# Fitting a nanobody to a charged helical surface

How do you grip a surface where a few small or hydrophobic side chains sit among lysines, an arginine and an aspartate? Covering the nonpolar spots means approaching charges that need either water or a partner. That is the problem at this site on a helix-turn-helix protein from Eubacteriales. Every structure and binding outcome here is computed, not measured.

Target: MLGLKIKAYMDARGIKQTFLADKTNMGLTTINAILNGNRKIEANEYYDICKALDKPLDFFFQEEKQTHVR

Starting nanobody: QVQLAESGGGLVQAGGSLRLSCAASGRISRALAMGWFRQAPGKERDFVAGIDIIFDETYYADSVKGRFTITRDNYKNTLYLQMDSLKPEDTAVYYCKGIWLREDDGGAYDVWGQGTLVTVSS

Backbone model:
């Protein structure tokens, strides 16, 4: 589910998958598979994605807290 | 699978206004995100405005901020784009996009509408 949360975050802000691929030095097909939930995200990949998006590692784990507020 | 259909495009003079509609065949309250993109002739498809559905937060490209307003109506399953103070540079085909969960495996799929042409004359 982390990949889907990242996908929604990026899409709502117009952040392109090519930007993420370039910033993380990961292949675009790998990024796409992760973001669509077709492939499991590894810890190092998640770390690199958060760094590329300038977000703390716990940012995408806050869904339960924010969903409760909403 | 949800389908999207845009309407409301047309020809308008600079400084005018248009409202675009995007009718969804499914529940937009269950989307992960929805938004508007546009493509001018010979250009890449660019982000215009988006909604994070989970947090009901909106985002705008710098070029449209303060002029365009994205909204939604969950009962009508329709996403809107109010475009005010239109400029010739806003001329493009406008596309609605949404992201939904696949029921069978919990992955995601993107849905695009067919596009609606907006032409702003000087």
């Amino acid at each position: 589910m982390l990949g889907l949360k990242i996908k929604a975050y990026m899409d709502a802000r117009g952040i392109k998958q090519t930007f993420l691929a370039d910033k993380t030095n990961m292949g675009l097909t790998t990024i796409n598979a992760i973001l669509n939930g077709n492939r499991k995200i590894e810890a190092n990949e998640y770390y690199d994605i958060c760094k590329a998006l300038d977000k703390p590692l716990d940012f995408f784990f806050q869904e339960e807290k924010q969903t409760h507020v909403r | 699978q949800v389908q999207l259909a845009e309407s409301g495009g047309g020809l308008v003079q600079a400084g005018g206004s248009l409202r675009l509609s995007c009718a969804a065949s499914g529940r937009i309250s269950r989307a992960l995100a929805m938004g508007w993109f546009r493509q001018a002739p010979g250009k890449e498809r660019d982000f215009v405005a988006g909604i994070d559905i989970i947090f009901d937060e909106t985002y705008y490209a710098d070029s449209v901020k303060g002029r365009f307003t994205i909204t939604r109506d969950n009962y009508k399953n329709t996403l809107y784009l109010q475009m005010d103070s239109l400029k010739p540079e806003d001329t493009a085909v406008y596309y609605c996009k949404g992201i939904w969960l696949r029921e069978d495996d919990g992955g995601a799929y993107d849905v695009w509408g067919q596009g609606t042409l907006v032409t702003v004359s000087s």

Numbering is sequential along each chain, not an antibody scheme. Target residues are labelled as such; all others are the nanobody's. Each step mutates the parent sequence, meaning the best design so far, and is compared with it.

## Step 1: A33M, Y59W, K97R, I99K

A33 in CDR1 rests on target A8, while Y59 in CDR2 lies against target A12 and R13, hydrogen bonding to the arginine. In CDR3, K97 forms a salt bridge with target D11, and I99 covers target K7 and D11.

Predicted affinity falls. R97 and K99 both pair with target D11, but both also sit near target K7, so repulsion may offset the gain. M33 shifts to target D11 and A12, W59 keeps only its packing on target R13, and CDR3 loses its hydrogen bonds to target N36 and N38.

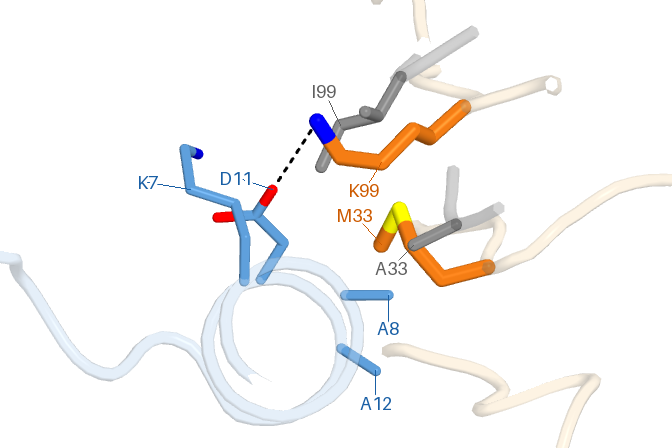
I99K and A33M near target K7, A8, D11 and A12, with old side chains gray, new ones orange and target residues blue. Here and below, any dashes link polar atoms that lie close in one sampled model; some don't hold up in repeat predictions, and the text doesn't count them.

## Step 2: F55W

F55 in CDR2 has no stable contact. With tryptophan there, predicted affinity is essentially unchanged. W55 only grazes target F59 and E63 to K65, so the larger ring apparently buries little. The parent sequence stays.

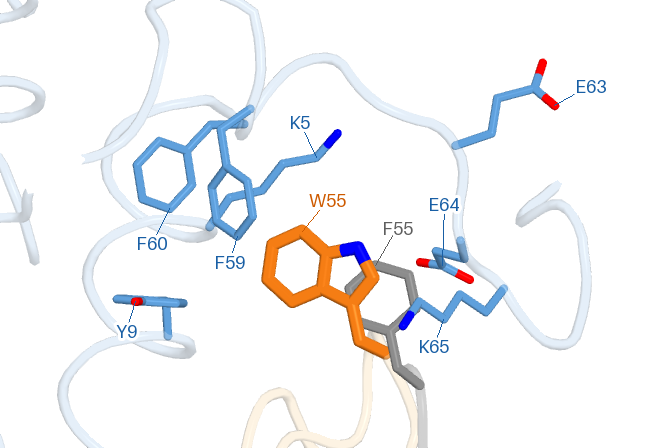
F55W with target F59 and E63 to K65.

## Step 3: I99L

I99 lies against target K7 and D11. Its isomer comes out about level by the score and is not kept. L99 contacts target K7 and A8, while A108 moves from target K7 to target L4, which looks like an even trade of nonpolar contacts.

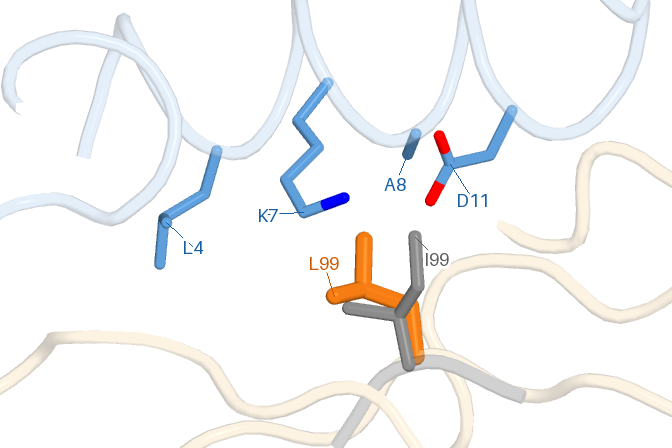
I99L among target L4, K7, A8 and D11.

## Step 4: A33R, K97E, L101F, G106L

A33 contacts target A8, K97 pairs with target D11, and CDR3's L101 and G106 brush target L4. Predicted affinity drops sharply, and no reliable complex emerges. Putting an acid opposite target D11 is a plausible cause, as is crowding at position 33, but neither is tested alone.

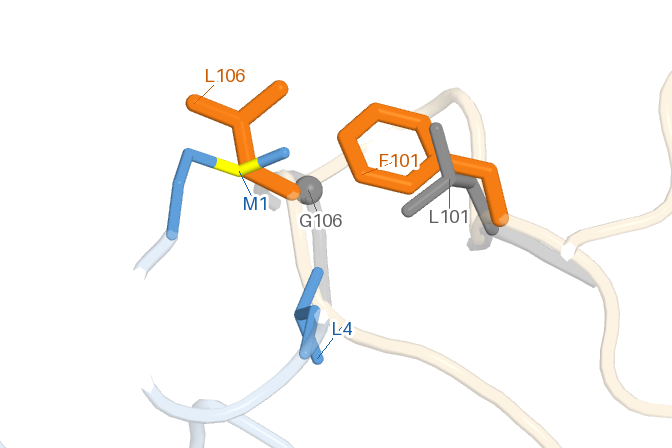
G106L and L101F near target M1 and L4, overlaid on the parent pose.

## Step 5: F55T, Y59D, I99R, L101I

Y59 covers target A12 and R13, and I99 covers target K7 and D11; L101 skims target L4, and F55 has no steady partner. The set is predicted to impair binding severely, leaving the pose uncertain. Two largely nonpolar contacts become charges, which may be costly to bury.

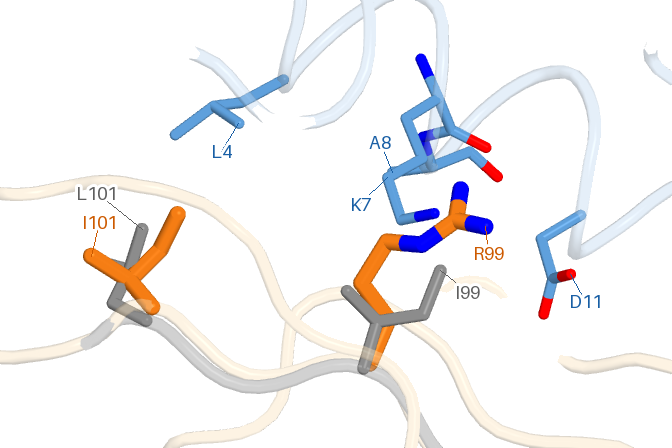
I99R and L101I near target L4, K7, A8 and D11, overlaid on the parent pose.

## Step 6: A33P, F55Y, Y59D, R102T

Besides the unengaged F55, this replaces A33 on target A8, Y59 on target A12 and R13, and CDR3's R102, which hydrogen bonds to target N38. The variant is far inferior by the score and has no dependable pose. Aspartate could pair with an arginine but cannot replace a ring's packing, and proline may distort CDR1.

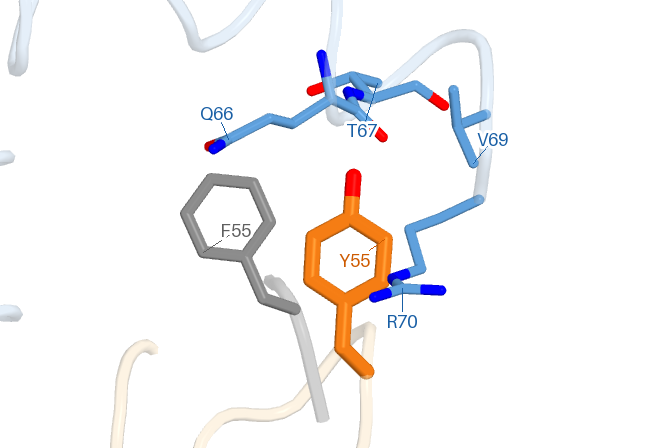
F55Y near target Q66, T67, V69 and R70, overlaid on the parent pose.

## Step 7: D52L, F55I, Y59I, A108Y

D52 in CDR2 grazes target A12 and R13, where Y59 packs, and F55 is free. A108 in CDR3 touches target K7 and makes a backbone hydrogen bond with target N36.

These mutations are expected to hurt badly, and the model finds no convincing arrangement. Tyrosine may be too bulky where the backbones meet, and the ring at 59 is gone too.

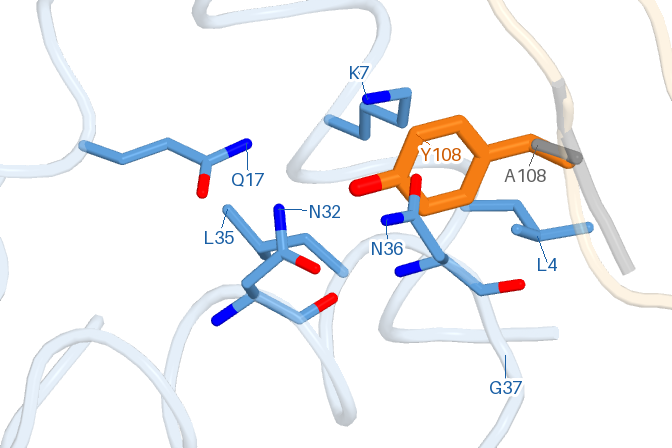
A108Y near target L4, K7 and N36, overlaid on the parent pose.

## Step 8: D52I, I99T, G106D, A108S

D52 lightly touches target A12 and R13, and G106 target L4. I99 and A108 flank target K7, with I99 also reaching target D11 and A108 bonded to target N36.

Predicted affinity decreases. I52 gains packing on target A8, Y9 and A12, T99 hydrogen bonds to target D11, and D106 meets target M1. However, S108 only skims the surface, and the hydrogen bonds from Y59 and R102 disappear. The new contacts probably fail to repay the looser CDR3 fit.

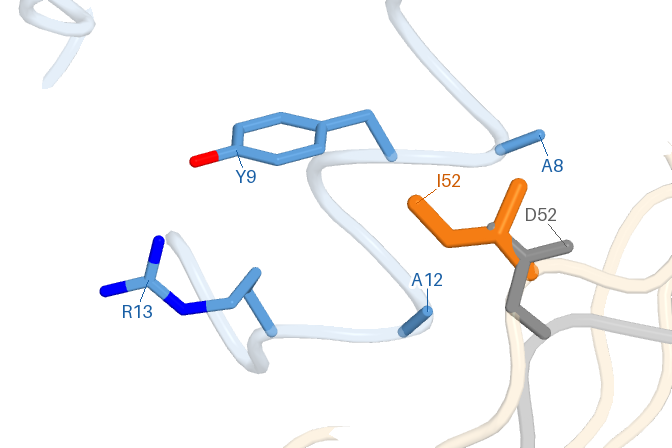
D52I beside target A8, Y9, A12 and R13.

## Step 9: L32Q, Y59R, I99T, R102N

L32 in CDR1 brushes target L4 and A8. Y59 sits on target A12 and R13, I99 on target K7 and D11, and R102 bonds to target N38. Predicted affinity falls steeply, with no trustworthy pose. R59 would face target R13, so repulsion is one candidate, alongside lost hydrophobic surface.

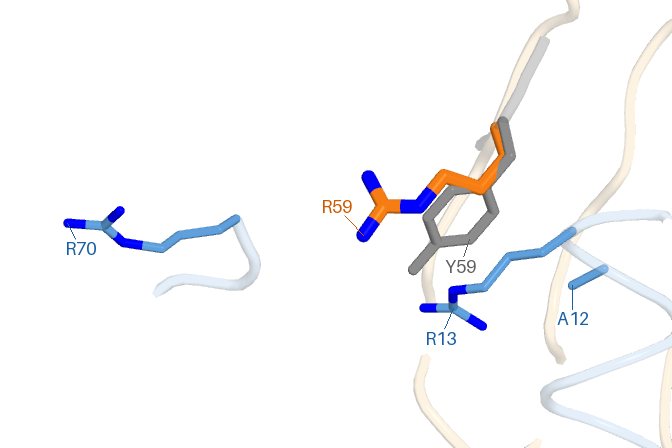
Y59R with target A12, R13 and R70.

## Step 10: I54N, Y59L, K97R, D110Q

I54 in CDR2 grazes target T67, and Y59 covers target A12 and R13. K97 and D110 in CDR3 form salt bridges with target D11 and K7, respectively. The combination is predicted to impair binding greatly, and docking becomes uncertain. R97 kept its bridge in step 1, so suspicion falls more on the lost acid and ring.

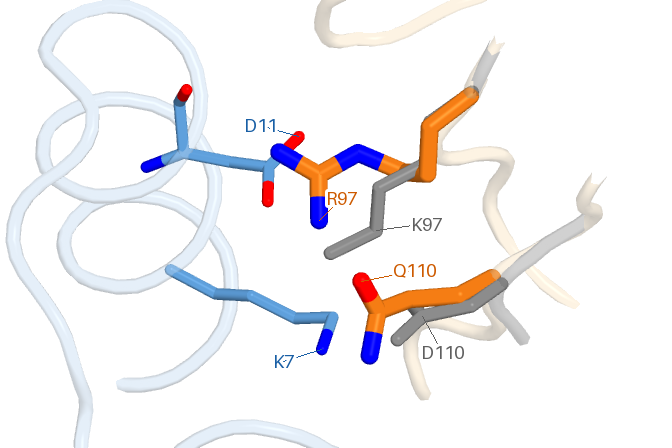
D110Q and K97R opposite target K7 and D11, overlaid on the parent pose.

## Step 11: A33E, G50R, I54Y, F55S

A33 rests on target A8, CDR2's G50 and I54 skim target A12 and T67 respectively, and F55 is unengaged. The result is much inferior by the score, without a settled pose. Long, charged side chains may not fit where alanine and glycine approach the helix.

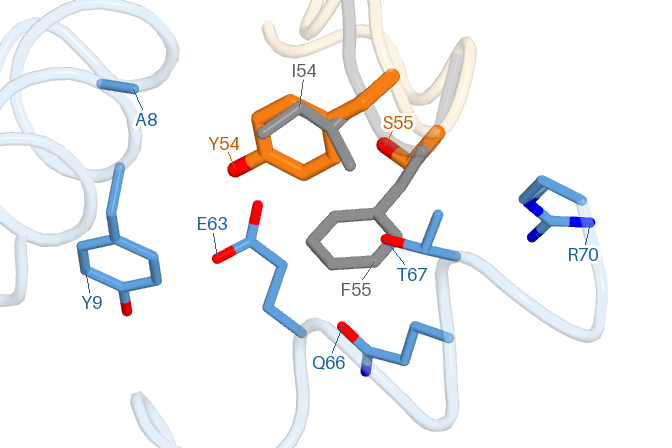
I54Y and F55S near target A8, Y9, E63 and T67, overlaid on the parent pose.

## Step 12: L32M, I99V, L101I, D110L

L32 and L101 brush target L4, I99 covers target K7 and D11, and D110 pairs with target K7. Predicted affinity decreases greatly, and no reliable complex forms in the model. D110L is the one drastic chemical change, which points to the salt bridge without proving it responsible.

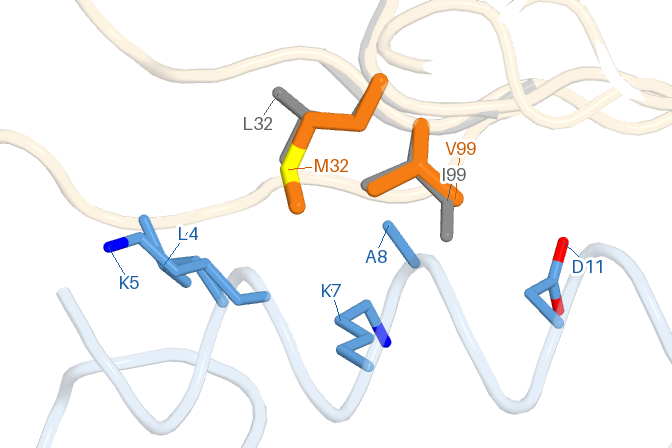
I99V and L32M near target L4, K7, A8 and D11, overlaid on the parent pose.

## Step 13: I54W

I54 makes only glancing contact with target T67. Predicted affinity holds about steady, so the parent sequence remains. W54 packs against target K5, E63 and E64, with hydrogen bonds to the backbone of target Q62 and K65. The contacts do not explain why this brings no gain.

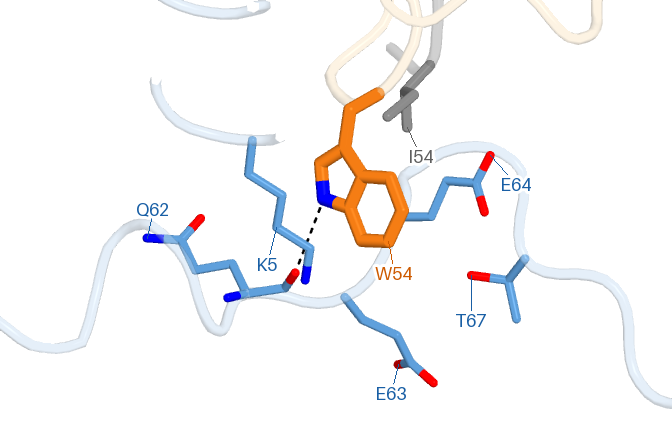
I54W with target K5, Q62, E63 and E64.

## Step 14: F55K, Y59W, L101V, A108Q

F55 is free and L101 skims target L4, while Y59 holds target A12 and R13 and A108 meets target K7 and N36. The changes are expected to hurt considerably, and the pose is unresolved. Crowding at 108 is possible, though W59 also appeared in the inferior variant of step 1.

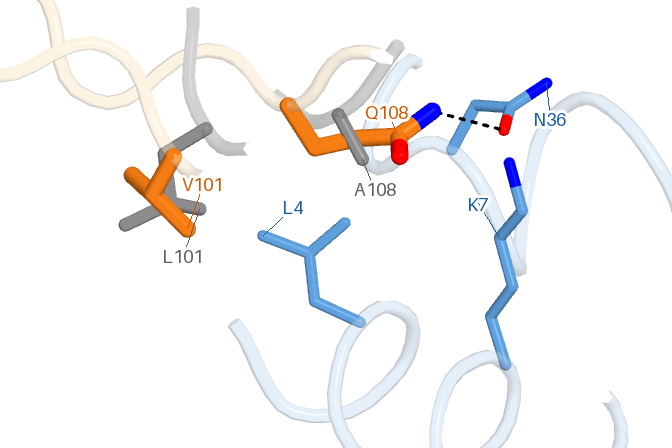
A108Q and L101V near target L4, K7 and N36.

## Step 15: F55I

F55 has no steady partner. With isoleucine, predicted affinity rises, and this becomes the parent sequence. I55 only brushes target R13 and K65, but D52 now packs on target A8. The benefit may be indirect, with a smaller, branched residue letting CDR2 settle. Step 7 included this same mutation, showing how companions can mask a useful change.

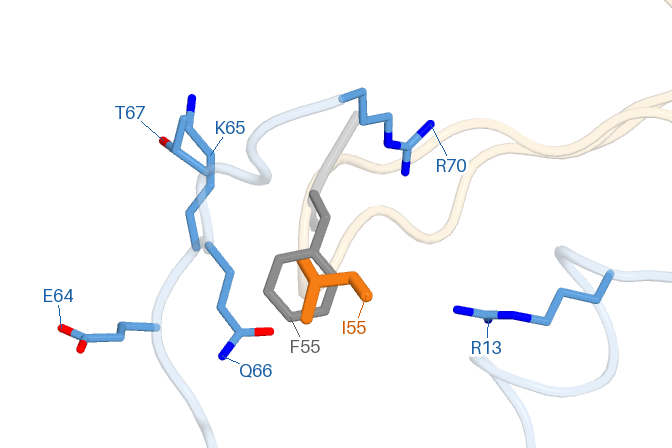
F55I near target R13 and E64 to T67.

## Step 16: L32I, E57D, Y59F, G107Q

L32 grazes target L4 and A8, CDR2's E57 target R13, and CDR3's G107 target N36. Y59 packs on target A12 and R13 and hydrogen bonds to the latter.

The set is predicted to improve binding and is carried forward. I32 now packs properly on target L4 and A8. F59 keeps the ring contacts, suggesting that the hydroxyl is dispensable. Q107 takes over from R102 in bonding to target N38, and D57 has no lasting contact. No single mutation can be credited.

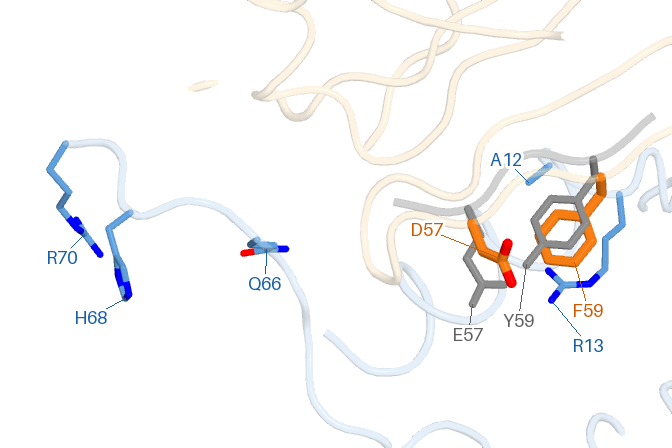
Y59F and E57D near target A12, R13 and R70.

## Step 17: D56Q, D57E, F59Y, Q107G

D56 in CDR2 contacts target K65, D57 is free, F59 covers target A12 and R13, and Q107 bonds to target N38. Apart from D56Q, these are reversions.

Predicted affinity increases, giving a new parent sequence. Q56 stays on target K65, E57 grazes it, and Y59 keeps the ring packing. With G107 back, R102 regains target N38. D52 trades a salt bridge with target R13 for a hydrogen bond to the backbone of target Y9. Only L32I and D56Q separate this design from that of step 15, so together they are expected to help.

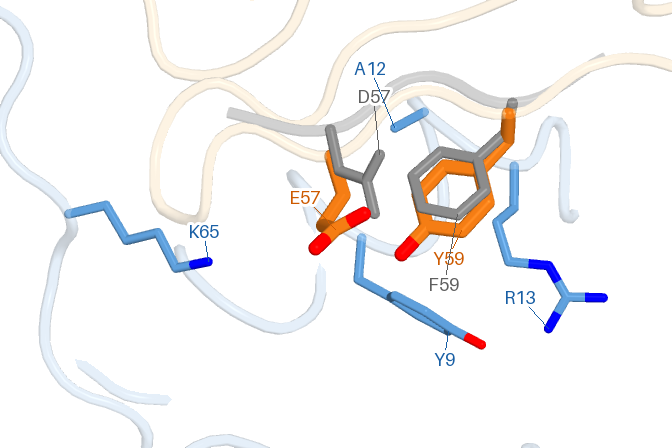
F59Y and D57E with target Y9, A12, R13 and K65.

## Step 18: G50S, I54V, L101K, G107V

I54 now packs on target K5, A8 and E64 and shares a backbone hydrogen bond with target K65. G50 skims target A12, L101 target L4, and G107 target L4, N36 and G37.

Predicted affinity falls a long way, with no credible pose, and the parent sequence stands. Replacing both glycines may strain the loops, while valine may cover less surface at 54.

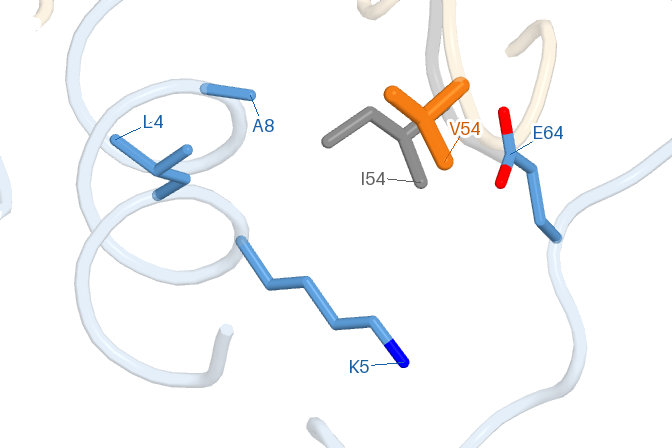
I54V near target L4, K5, A8 and E64, overlaid on the parent pose.

## What the predictions favor

The best design is that of step 17, carrying L32I, F55I and D56Q. It is far superior to the start by the score, with a confidently modelled interface.

Final nanobody: QVQLAESGGGLVQAGGSLRLSCAASGRISRAIAMGWFRQAPGKERDFVAGIDIIIQETYYADSVKGRFTITRDNYKNTLYLQMDSLKPEDTAVYYCKGIWLREDDGGAYDVWGQGTLVTVSS

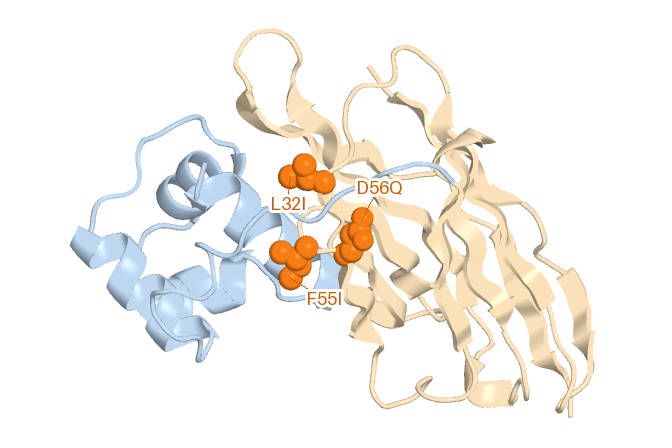
The final complex, with the target pale blue, the nanobody pale orange and side chains changed from the start as orange spheres.

The predictions favor compact nonpolar residues along the target helix: I32, A33 and I54 around target A8, and isoleucine or leucine at 99 against target K7. Near target A12 and R13 they favor tyrosine or phenylalanine at 59, supported by framework F47. At 55, isoleucine is preferred to phenylalanine or tryptophan despite making little contact.

The modelled charges are matched: K97 with target D11, D110 with target K7, framework E44 with target K16, and CDR1's R30 with target E64. Target loops and helix ends take hydrogen bonds, from R102 to target N38 and from the backbones of A108 and I54 to target N36 and K65.

The predictions disfavor extra positive charge near target K7, losing the CDR3 salt bridges or the ring at 59, and bulk at 33, 50 or 108. These warnings come from combined mutations, so each remains an inference.